Q: The target is a bacterial antibiotic biosynthesis monooxygenase, possibly just one domain of it: MVTIGMNYHVLEGKEDAFEGACKKVLEVMGGADGHDDSQIFRRIDGGEGAQYLIVSRWNDEGAFDEFVASDTFRKVTNWGSENILAGRPQHTTYHTQ

The starting design is a 63-residue minibinder: SNSSAARAGAIYAAYFARFWIEAGLVEKKDLEMFLREFKKAGGEEPEIREIISVTEKALKERQ

The two are predicted to dock like this:
Amino acid sequence: MVTIGMNYHVLEGKEDAFEGACKKVLEVMGGADGHDDSQIFRRIDGGEGAQYLIVSRWNDEGAFDEFVASDTFRKVTNWGSENILAGRPQHTTYHTQ
Amino acid sequence: SNSSAARAGAIYAAYFARFWIEAGLVEKKDLEMFLREFKKAGGEEPEIREIISVTEKALKERQ
Repeated sequence: MVTIGMNYHVLEGKEDAFEGACKKVLEVMGGADGHDDSQIFRRIDGGEGAQYLIVSRWNDEGAFDEFVASDTFRKVTNWGSENILAGRPQHTTYHTQ
Repeated sequence: SNSSAARAGAIYAAYFARFWIEAGLVEKKDLEMFLREFKKAGGEEPEIREIISVTEKALKERQ
């Protein structure tokens, strides 16, 4: 099992667009093979623009890799990074000990 | 690939795209890109069929 922590810095004024999309996406990810669960957290001391952490747990690292590898996923989410986010999201992968 | 995880990734993108299109945030050239990518992904999932329809409608309204 791997845990993915993804940090998003959302542009000021775009928070509702990000949160609304994320709510739907988290519902869909709950049904994906190899996905265990995901949660979204909003940083409470982030200053201007909202910062979010999505924690995503996957039973199989290969399943996460397949989830993000499609051209459709990458191109649409790259558009989101350029237009909704203040920069590229960064992620950290963790193994359960 | 046609794995369940890869198909979920395309559906993930469709929900983001739909929300952003309906919020009026996507300009014509980017609607054209979204449409190309969802048609290229193909498949029979309702979410993929729906985002193609939503994107086509948005393009017609912009003409």

How does it sit on the target?

A: All structures and outcomes here are computed predictions, not laboratory measurements. The binder's first helix lies along a largely hydrophobic surface, with Y12 and F16 against target V25, and W20 against target W79, G80 and I84. Binder V26, in the following loop, and D30 and F34, in the second helix, also gather around W79. Farther along, binder F38 rests on target T72 and V76, and binder E37 forms a salt bridge with target K75.

Q: Does the A10L variant hold on to the target more tightly?

A: Seemingly yes, by prediction. In the first helix, alanine only grazes target S70, whereas leucine reaches target T72. Binder A13 shifts from T72 to target F73. The longer side chain probably covers surface that alanine leaves open. This design becomes the parent sequence, the basis for further substitutions and comparisons.

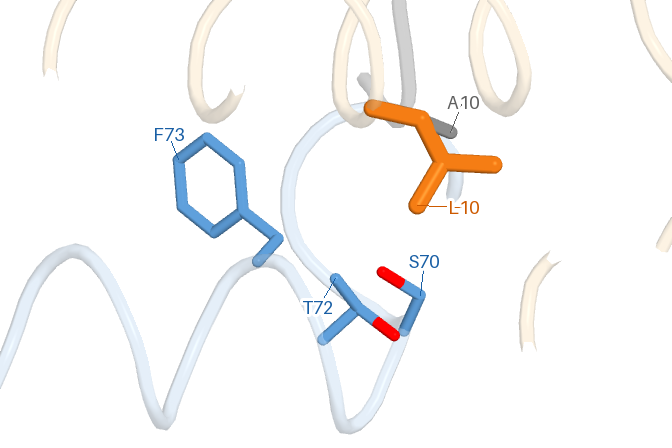
A10L beside target S70, T72 and F73, with the old side chain gray, the new one orange and target residues blue. The close-ups each come from a single predicted structure, whose polar contacts are dashed; the text follows the consensus of the predictions, so the two can differ.

Q: Would A5F help or hurt the interaction with the target?

A: Neither, really, in the model. Early in the first helix, alanine touches target A63 and F67. Phenylalanine keeps A63 and trades F67 for target G34, D60 and E66, while binder S4 stops resting against target D33. The gains and losses may cancel, and the parent sequence keeps A5.

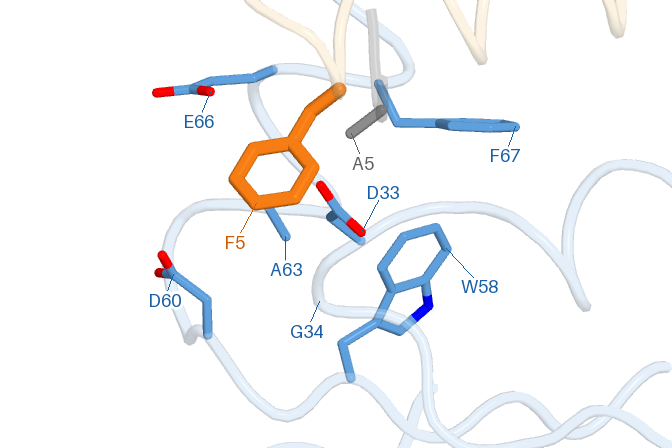
A5F among target G34, D60, A63, E66 and F67.

Q: What is your best estimate of whether A23Q strengthens, weakens or preserves binding?

A: Strengthens, by this prediction. At the end of the first helix, alanine hardly reaches target K14, but glutamine lies against it. Its length and polar tip plausibly suit a lysine neighbour. Binder S1 also gains a hydrogen bond to target E66. A23Q joins the parent sequence.

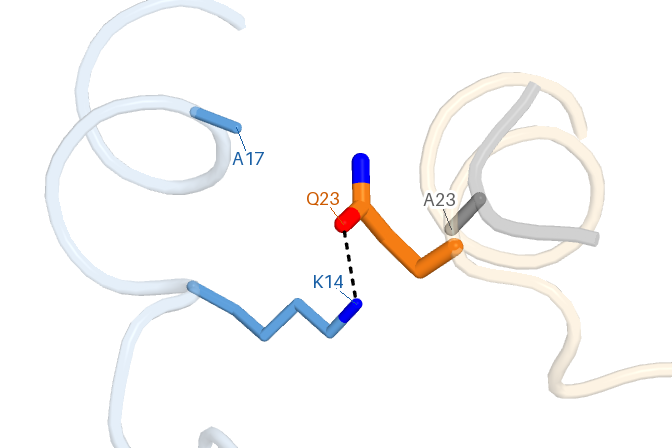
A23Q near target K14 and A17.

Q: How does V26A affect the thermodynamic favourability of binding?

A: It is predicted to drop sharply. Both valine and alanine touch target W79 from the binder's loop, so the contacts alone don't explain the loss. Valine's extra bulk may brace the loop against that ring. V26 stays.

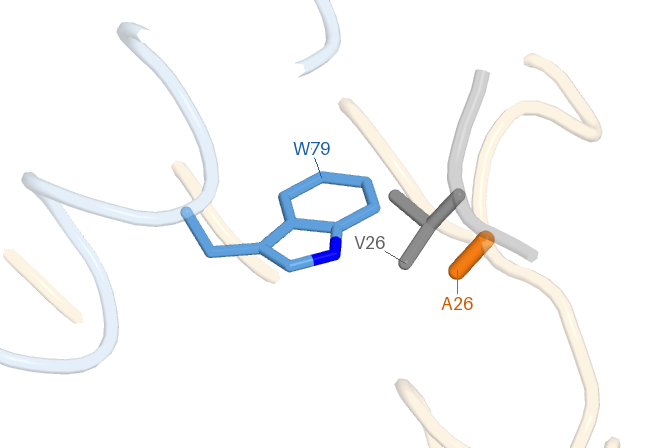
V26A beside target W79.

Q: After S4I+Y15H, does the binder bind more or less avidly?

A: Less avidly, the model suggests. In the first helix, isoleucine touches target D33 but cannot keep serine's hydrogen bond to its backbone. Histidine meets target V28, where tyrosine lies against target K24 and V25. Binder F16 and F19 also lose target F18. Either substitution could be responsible, and neither is kept.

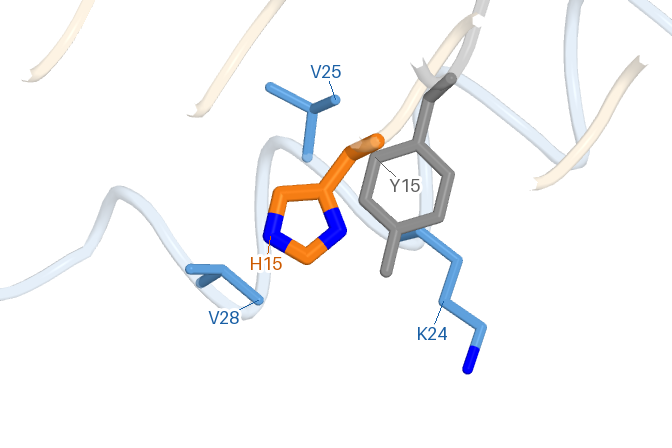
Y15H with target K24, V25 and V28.

Q: What does W20F do to the strength of the complex?

A: It greatly weakens the modelled complex. Tryptophan spans target V76, W79, G80 and I84. Phenylalanine retains W79 and I84 and picks up target A21, but the binder shifts position and its S1 loses the hydrogen bond to target E66. The smaller ring probably fills this site less well, and W20 stays.

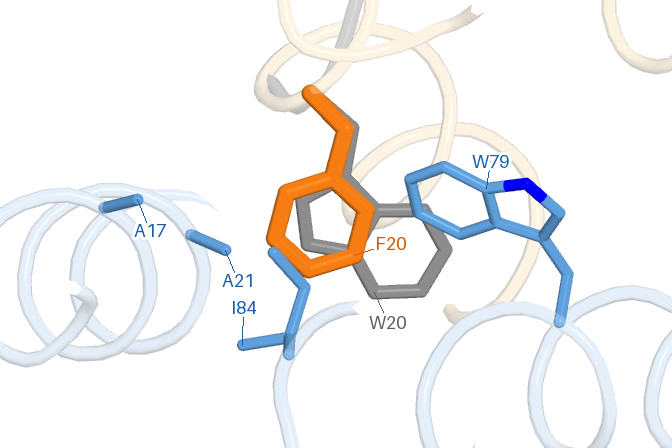
W20F near target A17, A21, W79 and I84, with the old binder laid onto the new pose.

Q: Does the A8R variant grip the target more tightly?

A: Seemingly not; its predicted grip loosens. Alanine in the first helix sits against target F67. Arginine keeps that contact, reaches target M29 and A32, and hydrogen-bonds to the backbone of target D33. However, binder S4 loses its own bond to that backbone, binder I11 leaves target V28, and binder Y12 loses a hydrogen bond to target Y8. Accommodating arginine may cost more than it brings, so A8 remains.

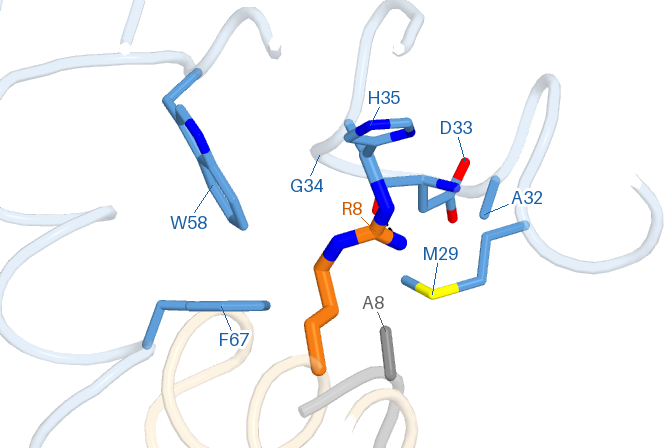
A8R among target M29, A32, D33 and F67.

Q: Would L25V help or hurt the interaction?

A: Hurt, according to the prediction. From the binder's loop, leucine touches both L11 and I84 on the target. Valine reaches only I84, so it appears too short to bridge them. The parent sequence keeps L25.

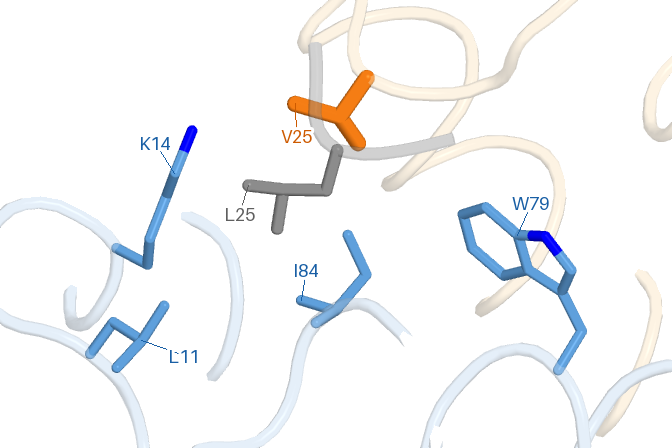
L25V near target L11, K14, W79 and I84.

Q: Would you estimate that F19V+F38M strengthens, weakens or preserves binding?

A: Weakens it greatly, by the computed estimate. In the parent sequence, binder F19 lies against target K14, A17 and F18, while binder F38 covers target T72 and V76. The variant cannot be placed reliably, so its contacts are unknown. Both helices lose an aromatic ring, and the effects cannot be separated. Neither substitution is kept.

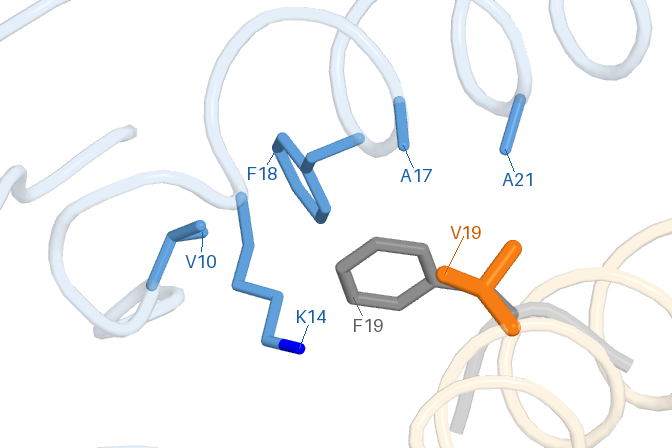
F19V near target K14, A17 and F18, with the variant laid onto the earlier design's pose.

Q: How is the favourability of binding affected by S3A?

A: It goes down in the model. Serine, just before the first helix, only brushes target E66, and alanine makes no lasting contact. Binder S1 and S4 lose their hydrogen bonds to target E66 and the D33 backbone, respectively. Serine often caps the start of a helix, so it may organize this end of the binder. S3 stays.

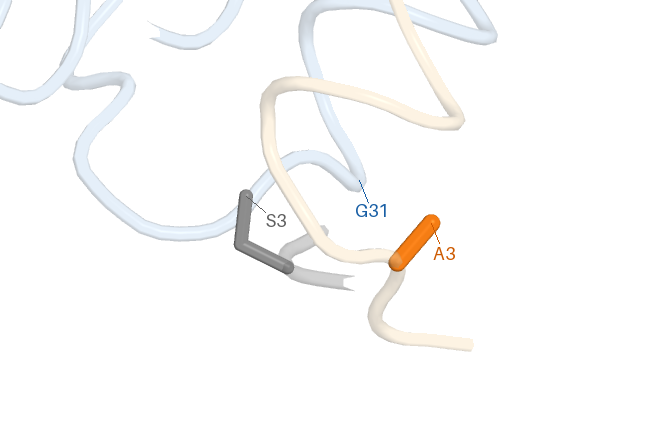
S3A with target G31, the old binder laid onto the new pose.

Q: After Y12A+F16M, is the target bound more or less avidly?

A: More avidly, the prediction suggests. Binder position 12 gives up target F73 and a hydrogen bond to target Y8, but alanine still touches target V25 and F67 and adds V28. At binder position 16, methionine keeps V25 and exchanges target Y8, F18 and C22 for A21, F73, V76 and T77. Binder W20 also gains a hydrogen bond to the backbone of target A17.

Replacing bulky rings with a small side chain and a flexible one may seat the first helix better, though neither substitution can be credited alone. Both enter the parent sequence.

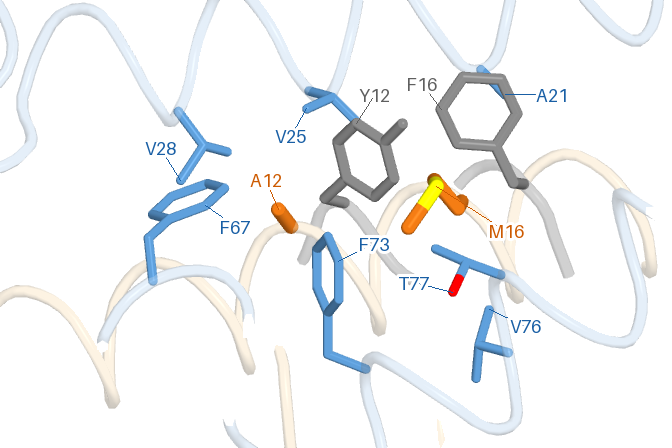
Y12A+F16M among target A21, V25, V28, F67, F73, V76 and T77.

Q: What does I11T+F38D do to the strength of the complex?

A: It is expected to weaken it severely. Binder I11 normally touches target V28, and binder F38 touches target T72 and V76, but no dependable arrangement emerges for this design. Polar groups, especially charged aspartate, are probably costly against those largely nonpolar patches, although each substitution's share is unknown. Both are dropped.

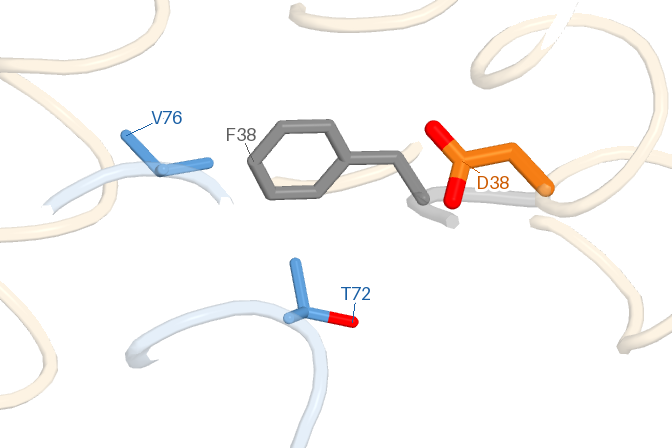
F38D near target T72 and V76, with the variant laid onto the earlier design's pose.

Q: Does the G9M variant hold the target more tightly?

A: Seemingly not; its modelled grip is far looser. Glycine in the first helix just skims target F67 and F73. Methionine presses against both and target S70, but binder A5 and A8 lose target A63 and F67, and binder S4 loses its hydrogen bond to target D33. The added bulk likely wedges this end of the helix away. G9 stays.

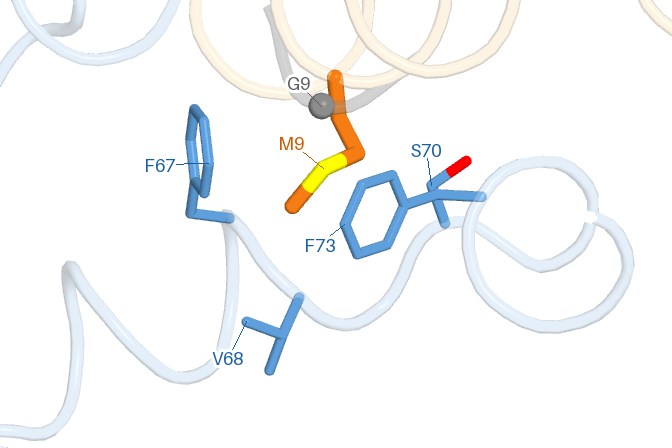
G9M beside target F67, V68, S70 and F73.

Q: With A12 and M16 in the parent sequence, would W20F help or hurt?

A: Hurt, by prediction. Phenylalanine keeps target A21, W79 and G80 and adds I84, but loses target A17 and V76. It also lacks the ring NH that tryptophan offers to the A17 backbone. Since phenylalanine falls short in the earlier parent sequence too, where that bond is absent, ring size probably matters. W20 is retained.

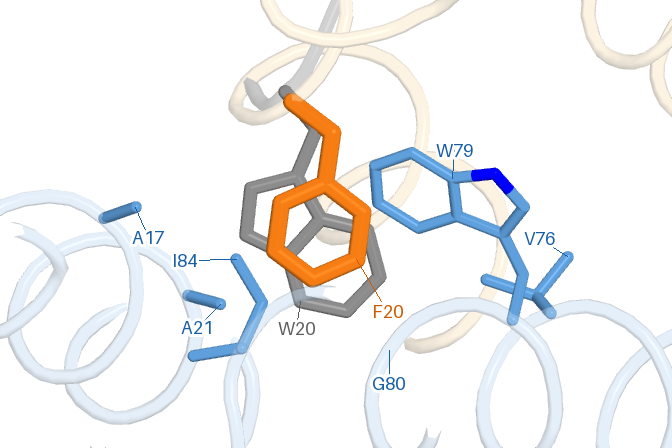
W20F among target A17, A21, V76, W79, G80 and I84.

Q: By your best estimate, does F19L strengthen, weaken or preserve binding?

A: Preserves it, as modelled. Phenylalanine now lies on target A17 and G20. Leucine covers target G20 and A21, while binder Q23 picks up A17. A sizeable hydrophobic side chain seems sufficient here, even without a ring. With no clear gain, F19 stays.

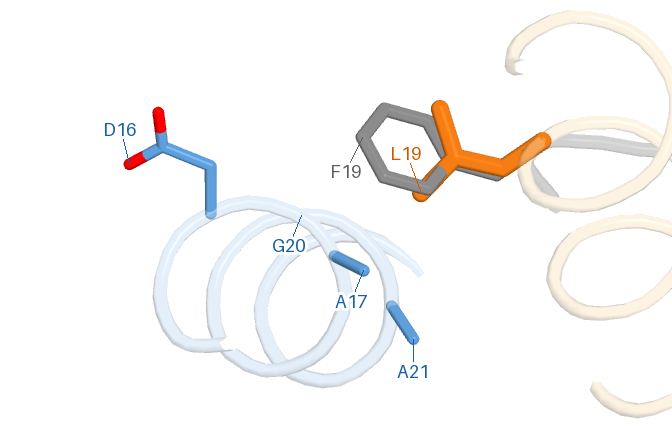
F19L near target D16, A17, G20 and A21.

Q: How does L10N affect the thermodynamic favourability of binding?

A: It is essentially unaffected in the prediction. Leucine's contact with target T72 gives way to a hydrogen bond from asparagine to target S70. Binder A13 gains contact with T72, while binder E37 loses its backbone hydrogen bond to that residue. Apparently either packing or hydrogen bonding can serve beside these hydroxyl-bearing residues. The parent sequence keeps L10.

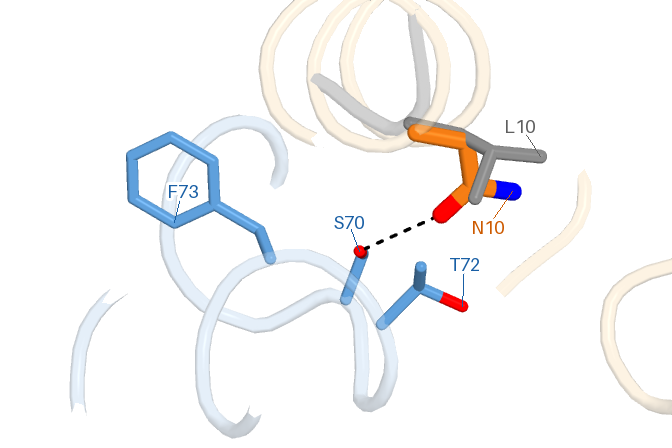
L10N beside target S70, T72 and F73.

Q: After E37M, does the binder bind more or less avidly?

A: Apparently neither; computed binding looks unchanged. In the second helix, methionine rests on target T72 and K75 as glutamate does, but without the K75 salt bridge or the backbone hydrogen bond to T72. Binder K40 also no longer sits near the like charge of K75, which may offset the loss. E37 stays.

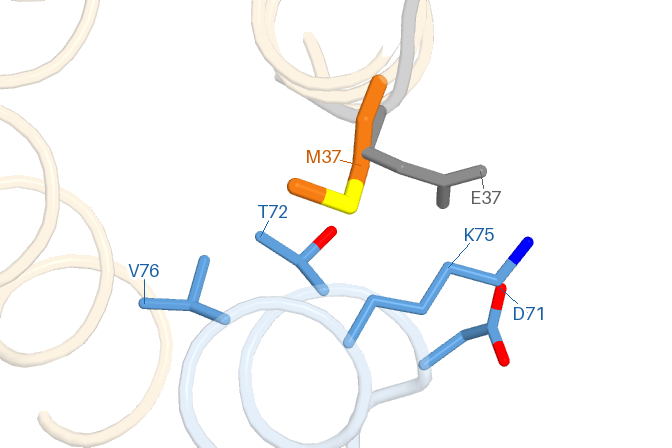
E37M with target D71, T72, K75 and V76.

Q: Which design comes out best overall?

A: The one carrying A10L+Y12A+F16M+A23Q. It is predicted to bind far better than the starting design, and its interface is modelled with confidence: SNSSAARAGLIAAAYMARFWIEQGLVEKKDLEMFLREFKKAGGEEPEIREIISVTEKALKERQ

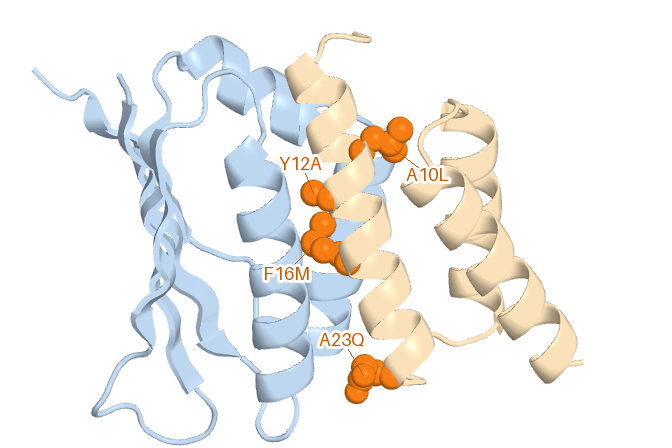
The whole final complex, with the target pale blue, the binder pale orange and side chains that differ from the start as orange spheres.

Q: What does this target want from a binder?

A: The predictions favour a first helix lying close against target V25, V28, F67 and F73, with small binder residues at 8 and 9, and A12 paired with flexible M16. Around target W79, they favour binder W20's large ring and the hydrophobic loop residues L25 and V26; shrinking any of these weakens predicted binding.

At the edges, they favour leucine or asparagine at binder position 10, glutamine at 23 beside target K14, and serine at 3. Binder positions 5, 19 and 37 tolerate phenylalanine, leucine and methionine, respectively. Binder S4, I11, Y15 and F38 look worth keeping, though that evidence comes only from paired substitutions. The predictions argue against long side chains at 8 and 9, where new contacts come at the expense of neighbouring ones.